# Designing a minibinder against an ArsR/SmtB metalloregulator

An arginine stands out between a hydrophobic patch and a lysine on this target, an ArsR/SmtB family metalloregulator transcription factor from Hyphomicrobiales. Nothing here has been measured: all structures and effects on binding are model predictions.

Target: MQMIFEALSSPVRRKILAYVAHHEMNAGDIAARFDMSKPSISQHLQLLEHAGLVASEKRGKFVYYKQVPDTLASTLTGFVQDVCPIGGPIRRESAELARKAKAGEADKPAE

Starting binder: SRRARRRAARLIYQIIDGLAEDAEEEVREGEVELAKGTANALLDLLSENPVISDFLARYVSEFPGLVERIRRVAAQ

Co-folded model of the target and the binder:
């Protein structure tokens, strides 16, 4: 949780996430979008990757980065569940009731 | 506790609000496709994770307004 908040505290890192939301980019491509050096962008990418917000893949001599949207969602979900033990059981119970209602309609009564 | 839940909800709201503010600024700067990418990612996060969006709706009175701001950017 703390790592995610710190990673997202930087306007540069938030903008990098926006750039890689729809397609993969190498560090050179990303640096070209900022008035910054490639080593400076690489440092931000390392922080984002350490927080799990981006993933990298080597293709030939270049490393490409893409957003990992599940990391933010799962981190925030876990944070909600940590502060809402009662809310967590209540929410789980509501989801079970919704599933039971759908099971009666959806022809999938057994899992 | 309720106080802990309100603090957590405020922290989560601040993250999403910060990303929404970035997207709004990008629209003003003419970077509309970048802004829409951010806005659509936020809408996906909120729609696909009702635990998060319901929690914010319950504890943060500004949240419905924030969602409308994000939708406005996505509609640019």
């Amino acid at each position: 949780m703390q790592m995610i908040f710190e990673a997202l505290s930087s306007p540069v890192r938030r903008k990098i996430l926006a750039y890689v939301a729809h397609h993969e980019m190498n560090a050179g491509d990303i640096a070209a979008r900022f008035d910054m050096s490639k080593p400076s962008i690489s440092q931000h990418l390392q922080l984002l990757e350490h927080a799990g917000l981006v993933a990298s893949e080597k293709r030939g001599k270049f490393v490409y980065y893409k957003q990992v949207p599940d990391t933010l969602a799962s981190t925030l979900t876990g944070f909600v569940q940590d502060v809402c033990p009662i809310g967590g059981p209540i929410r789980r119970e509501s989801a079970e009731l919704a599933r039971k209602a759908k099971a009666g309609e959806a022809d999938k009564p057994a899992e | 506790s309720r106080r802990a839940r309100r603090r957590a909800a405020r922290l989560i709201y601040q993250i999403i609000d910060g990303l929404a503010e970035d997207a709004e600024e990008e629209v003003r700067e003419g970077e509309v496709e970048l802004a829409k990418g951010t806005a659509n990612a936020l809408l996906d996060l909120l729609s696909e994770n009702p635990v998060i969006s319901d929690f914010l709706a319950r504890y943060v009175s500004e949240f419905p307004g924030l969602v409308e701001r994000i939708r406005r950017v996505a509609a640019q």

The binder has 76 residues. Its first helix lies along the target's Phe5, Arg14, Leu76, Phe79 and Val83, the following loop and second helix meet target residues from Lys15 to Tyr19, and the second and third helices cover the stretch from Leu72 to Cys84. Every edit is to the binder, and each mutant is made from, and compared with, the best design so far.

## Mutant 1

Q: What does p.Leu19Gln + p.Pro50Ser do?

A: Predicted affinity falls sharply, and no reliable pose emerges. Binder Leu19, in helix 1, normally packs against target Arg14, while Pro50, in helix 3, has no lasting contact. Polar glutamine may suit arginine's hydrocarbon stem poorly, but losing the proline could also matter.

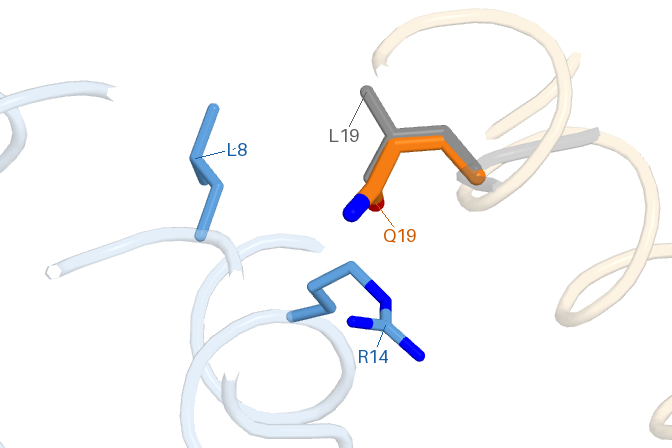
The p.Leu19Gln edit on the earlier pose near target Leu8 and Arg14, with the old side chain gray, the new orange and target residues blue. In every panel, a dashed line is a polar contact in that particular model; the discussion ignores those that don't recur across predictions.

## Mutant 2

Q: How does p.Glu31Lys + p.Glu33Asp fare?

A: Predicted affinity falls. The pose shifts, and binder loop position 31 trades its salt bridge with target Lys15 for a graze of target Tyr19. Position 33 stays off the interface, so repulsion between the lysines is the likelier cause.

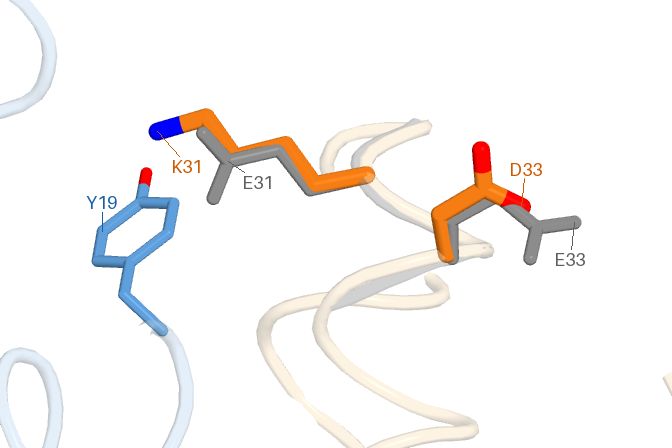
The p.Glu31Lys + p.Glu33Asp edits with target Tyr19, the old binder overlaid on the new pose.

## Mutant 3

Q: What follows from p.Ile15Tyr + p.Leu19Tyr in helix 1?

A: There is a steep fall in predicted affinity, with no dependable pose. The original side chains rest on target Phe5 and Arg14, respectively. Either bulky ring, or both, may crowd this close-fitting surface.

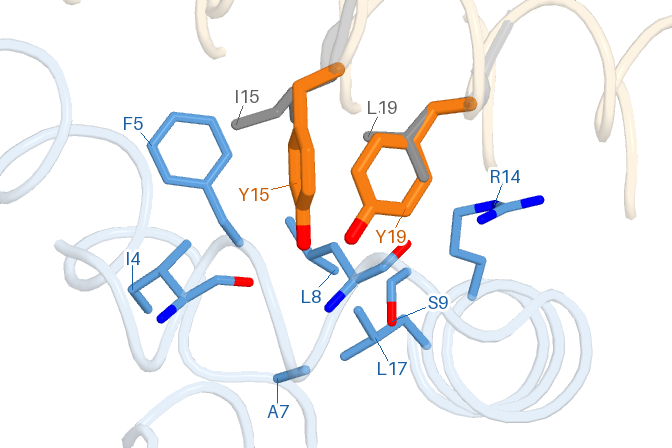
The p.Ile15Tyr + p.Leu19Tyr edits on the earlier pose, near target Phe5, Leu8 and Arg14.

## Mutant 4

Q: What is the effect of p.Leu19Asp alone?

A: Predicted affinity falls a long way, and the model cannot place the binder confidently. An acid might seem a natural partner for target Arg14, but binder position 19 apparently needs leucine's nonpolar packing more than an opposite charge.

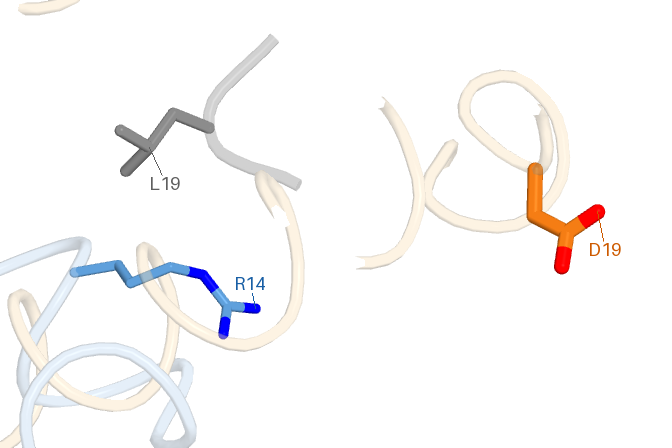
The p.Leu19Asp edit on the earlier pose, beside target Arg14.

## Mutant 5

Q: How does the loop edit p.Glu31Asp compare?

A: Predicted affinity holds about steady. The shorter acid only brushes target Lys15, so the salt bridge itself seems dispensable, at least while a negative charge stays nearby.

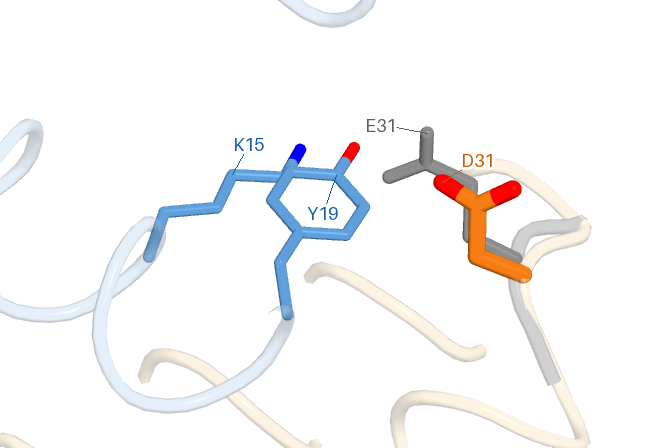
The p.Glu31Asp edit with target Lys15 and Tyr19.

## Mutant 6

Q: What does p.Leu45Val do in helix 2?

A: Predicted affinity falls heavily, leaving no trustworthy pose. Binder Leu45 reaches target Leu72 and Ala73. Valine is shorter and less comfortable in a helix, and this version of the binder may be unable to spare that packing.

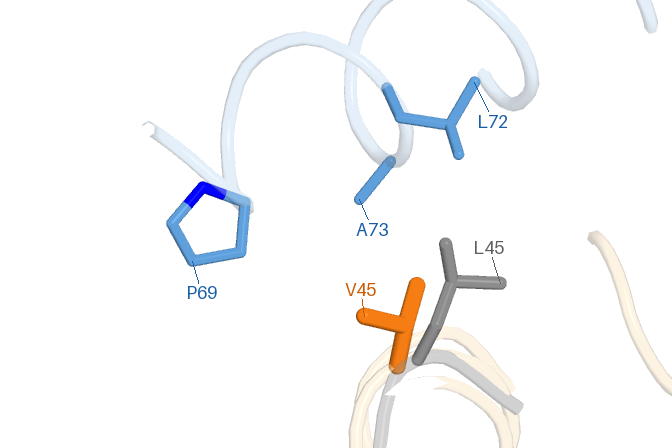
The p.Leu45Val edit on the earlier pose, near target Pro69, Leu72 and Ala73.

## Mutant 7

Q: What comes of p.Glu26Asp in helix 1?

A: Predicted affinity rises, making this the best design so far. Where glutamate only skims target Lys15, aspartate forms a salt bridge, presumably because its charge is better placed. Binder Arg5 loses contact with target Cys84.

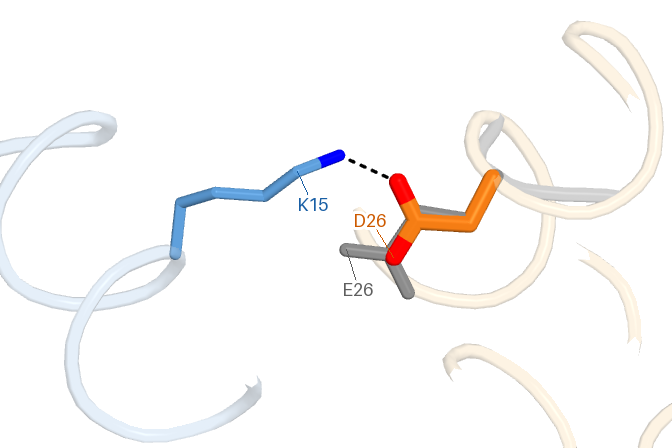
The p.Glu26Asp edit with target Lys15, the old binder overlaid on the new pose.

## Mutant 8

Q: With Asp26 in the binder, how does p.Asn49Lys + p.Phe55Leu fare?

A: The fall in predicted affinity is large. Binder Phe55, in helix 3, spans target Val80, Val83 and Cys84, whereas leucine keeps only Val80. The new loop lysine packs on target Ala73, and the pose moves. Lost aromatic coverage is a plausible cause, though neither edit is tested alone.

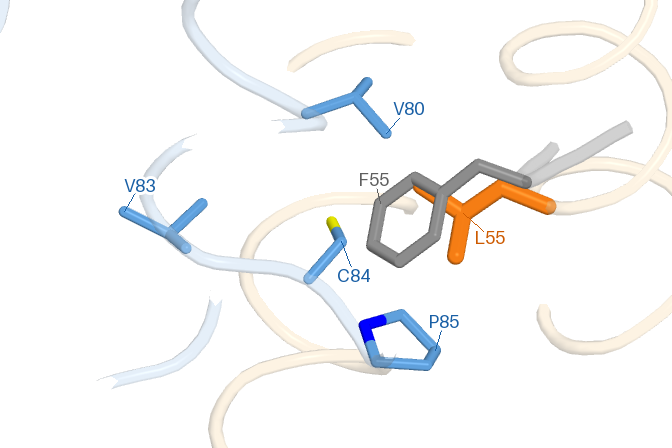
The p.Phe55Leu edit with target Val80, Val83, Cys84 and Pro85.

## Mutant 9

Q: What does p.Asp26Asn + p.Leu34Thr do?

A: Predicted affinity falls. Neutral asparagine gives up the salt bridge to target Lys15, and threonine, in helix 2, keeps target Ala18 and Tyr19 but loses leucine's contact with Lys15. Both edits loosen the hold on that lysine, and a new bridge from binder Glu29 apparently cannot compensate.

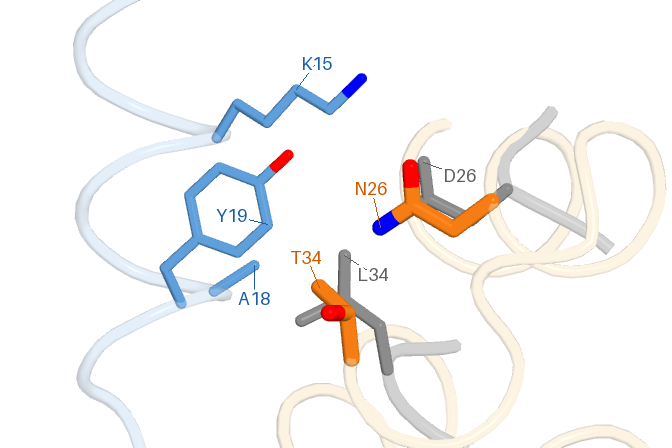
The p.Asp26Asn + p.Leu34Thr edits with target Lys15, Ala18 and Tyr19.

## Mutant 10

Q: What is the effect of p.Arg3Glu, near the binder's N-terminus?

A: Predicted affinity is essentially unchanged. Neither side chain keeps in touch with the target, which probably explains why reversing the charge matters so little.

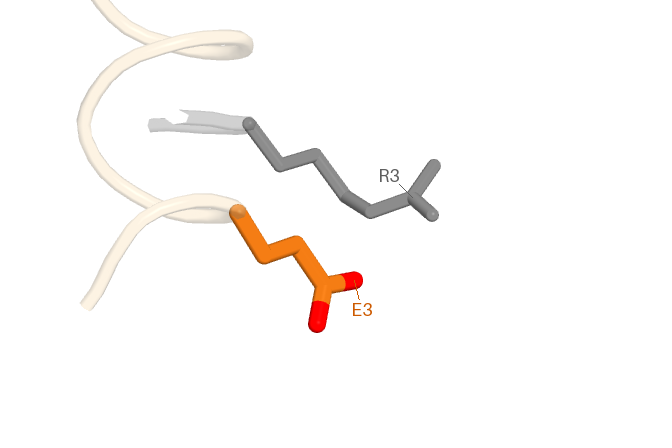
The p.Arg3Glu edit, with no target residue close enough to draw.

## Mutant 11

Q: How does p.Arg2His + p.Asp26Trp compare?

A: Predicted affinity rises, and both edits carry forward. Tryptophan replaces the salt bridge with packing on target Lys15 and Ala18, suggesting that a broad ring can serve here in place of a charge. Histidine also gains a contact, with the target's terminal Glu111, so the credit cannot be assigned.

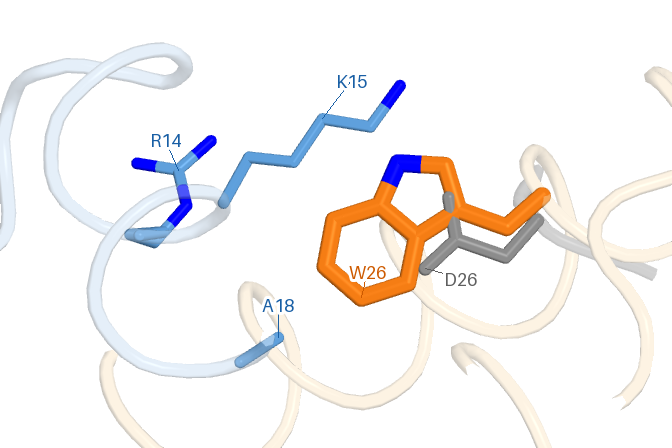
The p.Asp26Trp edit with target Arg14, Lys15 and Ala18.

## Mutant 12

Q: What follows from p.Arg5Glu + p.Ile52Val?

A: Little changes in predicted affinity. Binder position 5 slides from target Val83 to Cys84. In helix 3, valine keeps target Leu76 and exchanges Ala73 for Thr77, so a smaller hydrophobic side chain seems adequate.

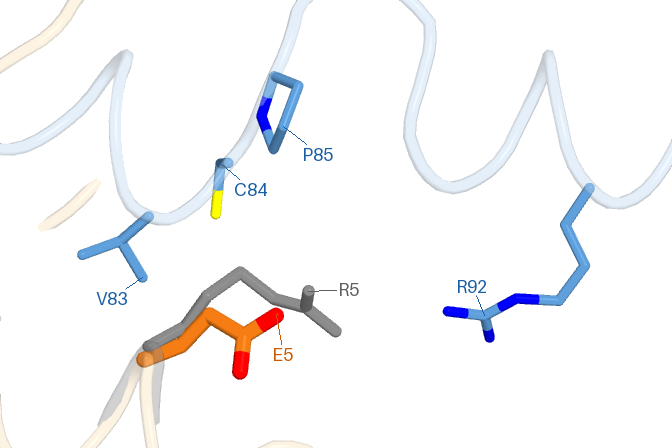
The p.Arg5Glu edit with target Val83, Cys84, Pro85 and Arg92.

## Mutant 13

Q: What does p.Glu31Met + p.Ile52Ser do?

A: Predicted affinity falls drastically, and the pose becomes uncertain. Methionine removes the charge facing target Lys15, while serine puts a small polar group where isoleucine covers target Ala73 and Leu76. Given the tolerance for valine, position 52 may need hydrophobicity, but either edit could be responsible.

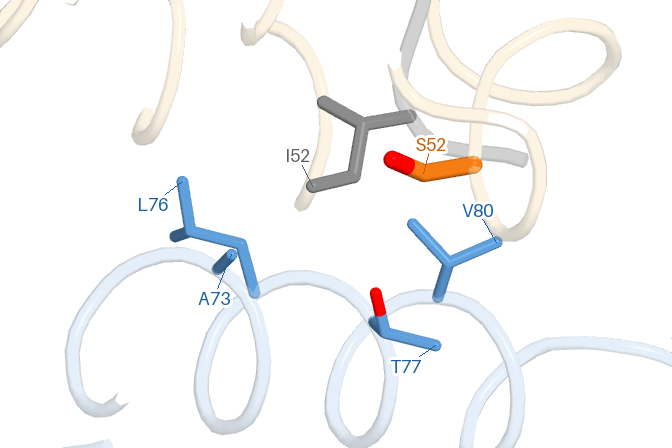
The p.Ile52Ser edit on the earlier pose, near target Ala73, Leu76, Thr77 and Val80.

## Mutant 14

Q: How does p.Ile12Asp + p.Ile15Val fare in helix 1?

A: A severe fall in predicted affinity results. Aspartate still lies against target Leu76 and Phe79, probably at the cost of burying a charge. Valine moves from target Phe5 to Leu76, and binder Leu11 also loses Phe5, which may add to the damage.

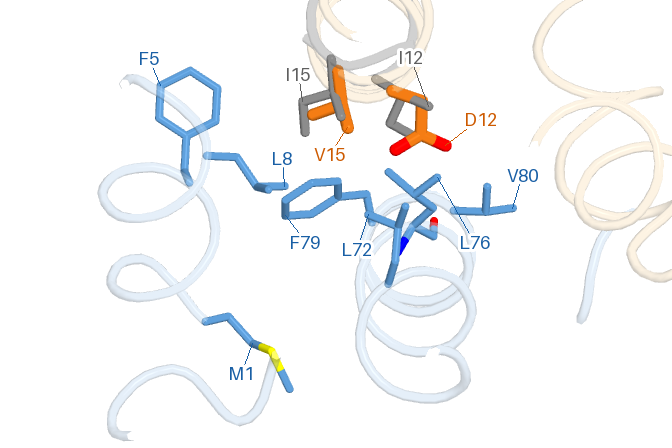
The p.Ile12Asp + p.Ile15Val edits with target Phe5, Leu76 and Phe79.

## Mutant 15

Q: What comes of p.Gly18Trp + p.Asp22Ser in helix 1?

A: Predicted affinity rises, giving a new best design so far. Glycine hardly reaches target Arg14, whereas tryptophan packs against target Phe5, Leu8, Ser9 and Arg14 and makes a backbone hydrogen bond with that arginine. Serine replaces aspartate's salt bridge to Arg14 with a hydrogen bond. Binder Gln14, Ile15 and Trp26 gain contacts too. Filling the space beside glycine looks important, although the edits are not separated.

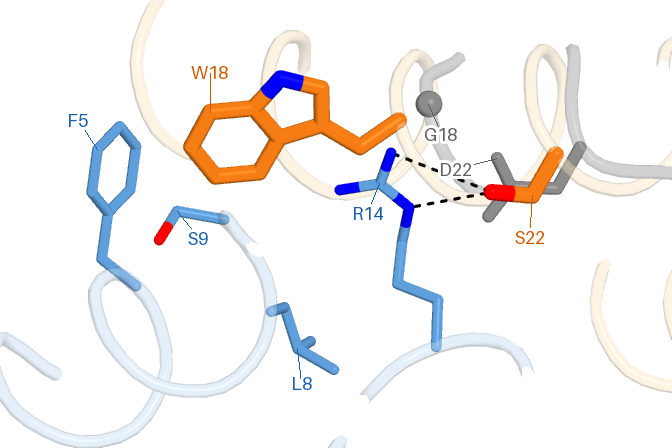
The p.Gly18Trp + p.Asp22Ser edits with target Phe5, Leu8, Ser9 and Arg14.

## Mutant 16

Q: What does p.Leu45Val do in this background?

A: Predicted affinity stays roughly level, and the edit is not kept. Valine loses target Leu72 and just grazes Ala73, which binder Ile52 now picks up. The same edit is costly in mutant 6, so the expanded helix 1 interface may make this contact less necessary.

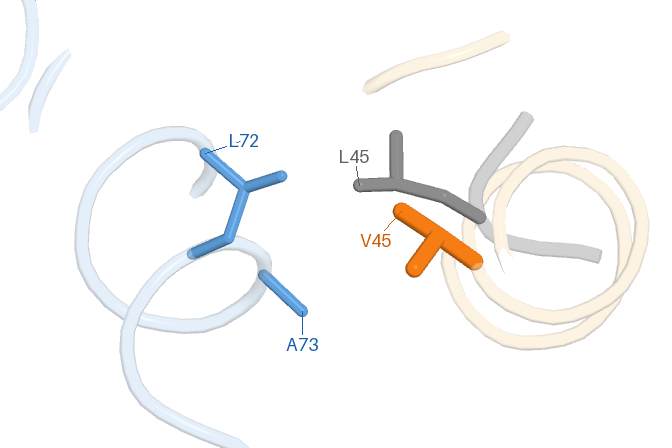
The p.Leu45Val edit with target Leu72 and Ala73.

## Mutant 17

Q: How does p.Leu45Tyr + p.Asp54Tyr compare?

A: Predicted affinity falls. Binder Tyr45 keeps target Ala73 but swaps Leu72 for Leu76, while Tyr54, in helix 3, makes only glancing contact with target Ile90, Glu93 and Ser94. These contacts do not clearly explain the loss.

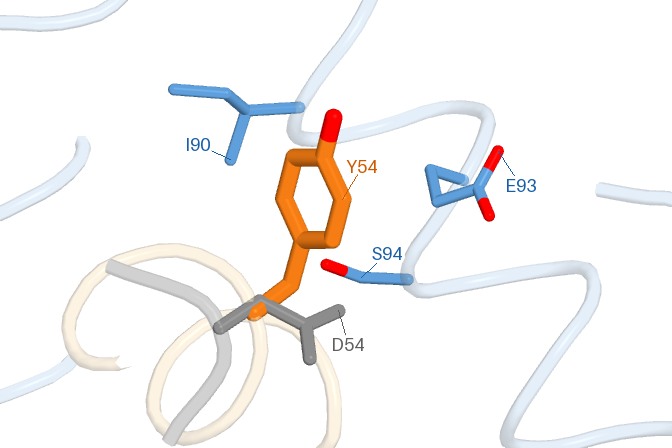
The p.Asp54Tyr edit with target Ile90, Glu93 and Ser94.

## The design and its site

The best design overall is mutant 15, carrying p.Arg2His + p.Gly18Trp + p.Asp22Ser + p.Glu26Trp. Its predicted affinity is far above the starting binder's, and its interface is confidently modelled.

Final binder: SHRARRRAARLIYQIIDWLAESAEEWVREGEVELAKGTANALLDLLSENPVISDFLARYVSEFPGLVERIRRVAAQ

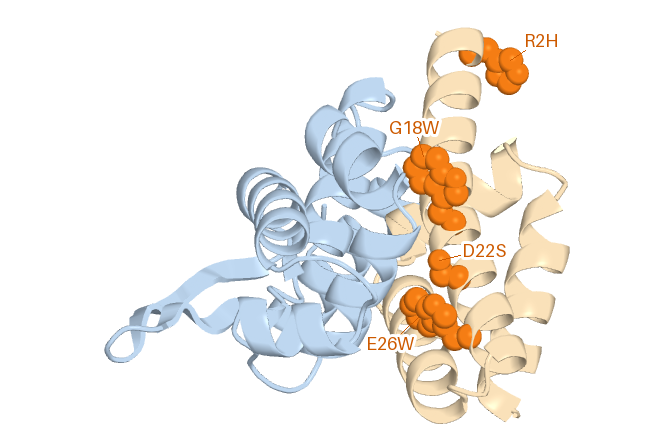
The final complex, with the target pale blue, the binder pale orange and side chains that differ from the start as orange spheres.

The predictions favor surrounding target Arg14 with packing and hydrogen bonds: tryptophan at binder position 18, leucine at 19 and serine at 22. Around target Lys15, Ala18 and Tyr19, they favor tryptophan at binder position 26, where aspartate also helps, leucine at 34 and an acid at 31.

The target's hydrophobic surface, including Phe5, Leu76, Phe79, Val80 and Val83, is best matched in these predictions by isoleucine at binder positions 12 and 15, isoleucine or valine at 52, and phenylalanine at 55. Leucine is the safest choice at 45, where tolerance for valine depends on the rest of the design.

The clearest edit to avoid is aspartate at binder position 19. Evidence from paired edits also argues against polar or charged residues at 12 and 52, tyrosines at 15 and 19, a smaller side chain at 55, and a positive charge facing target Lys15.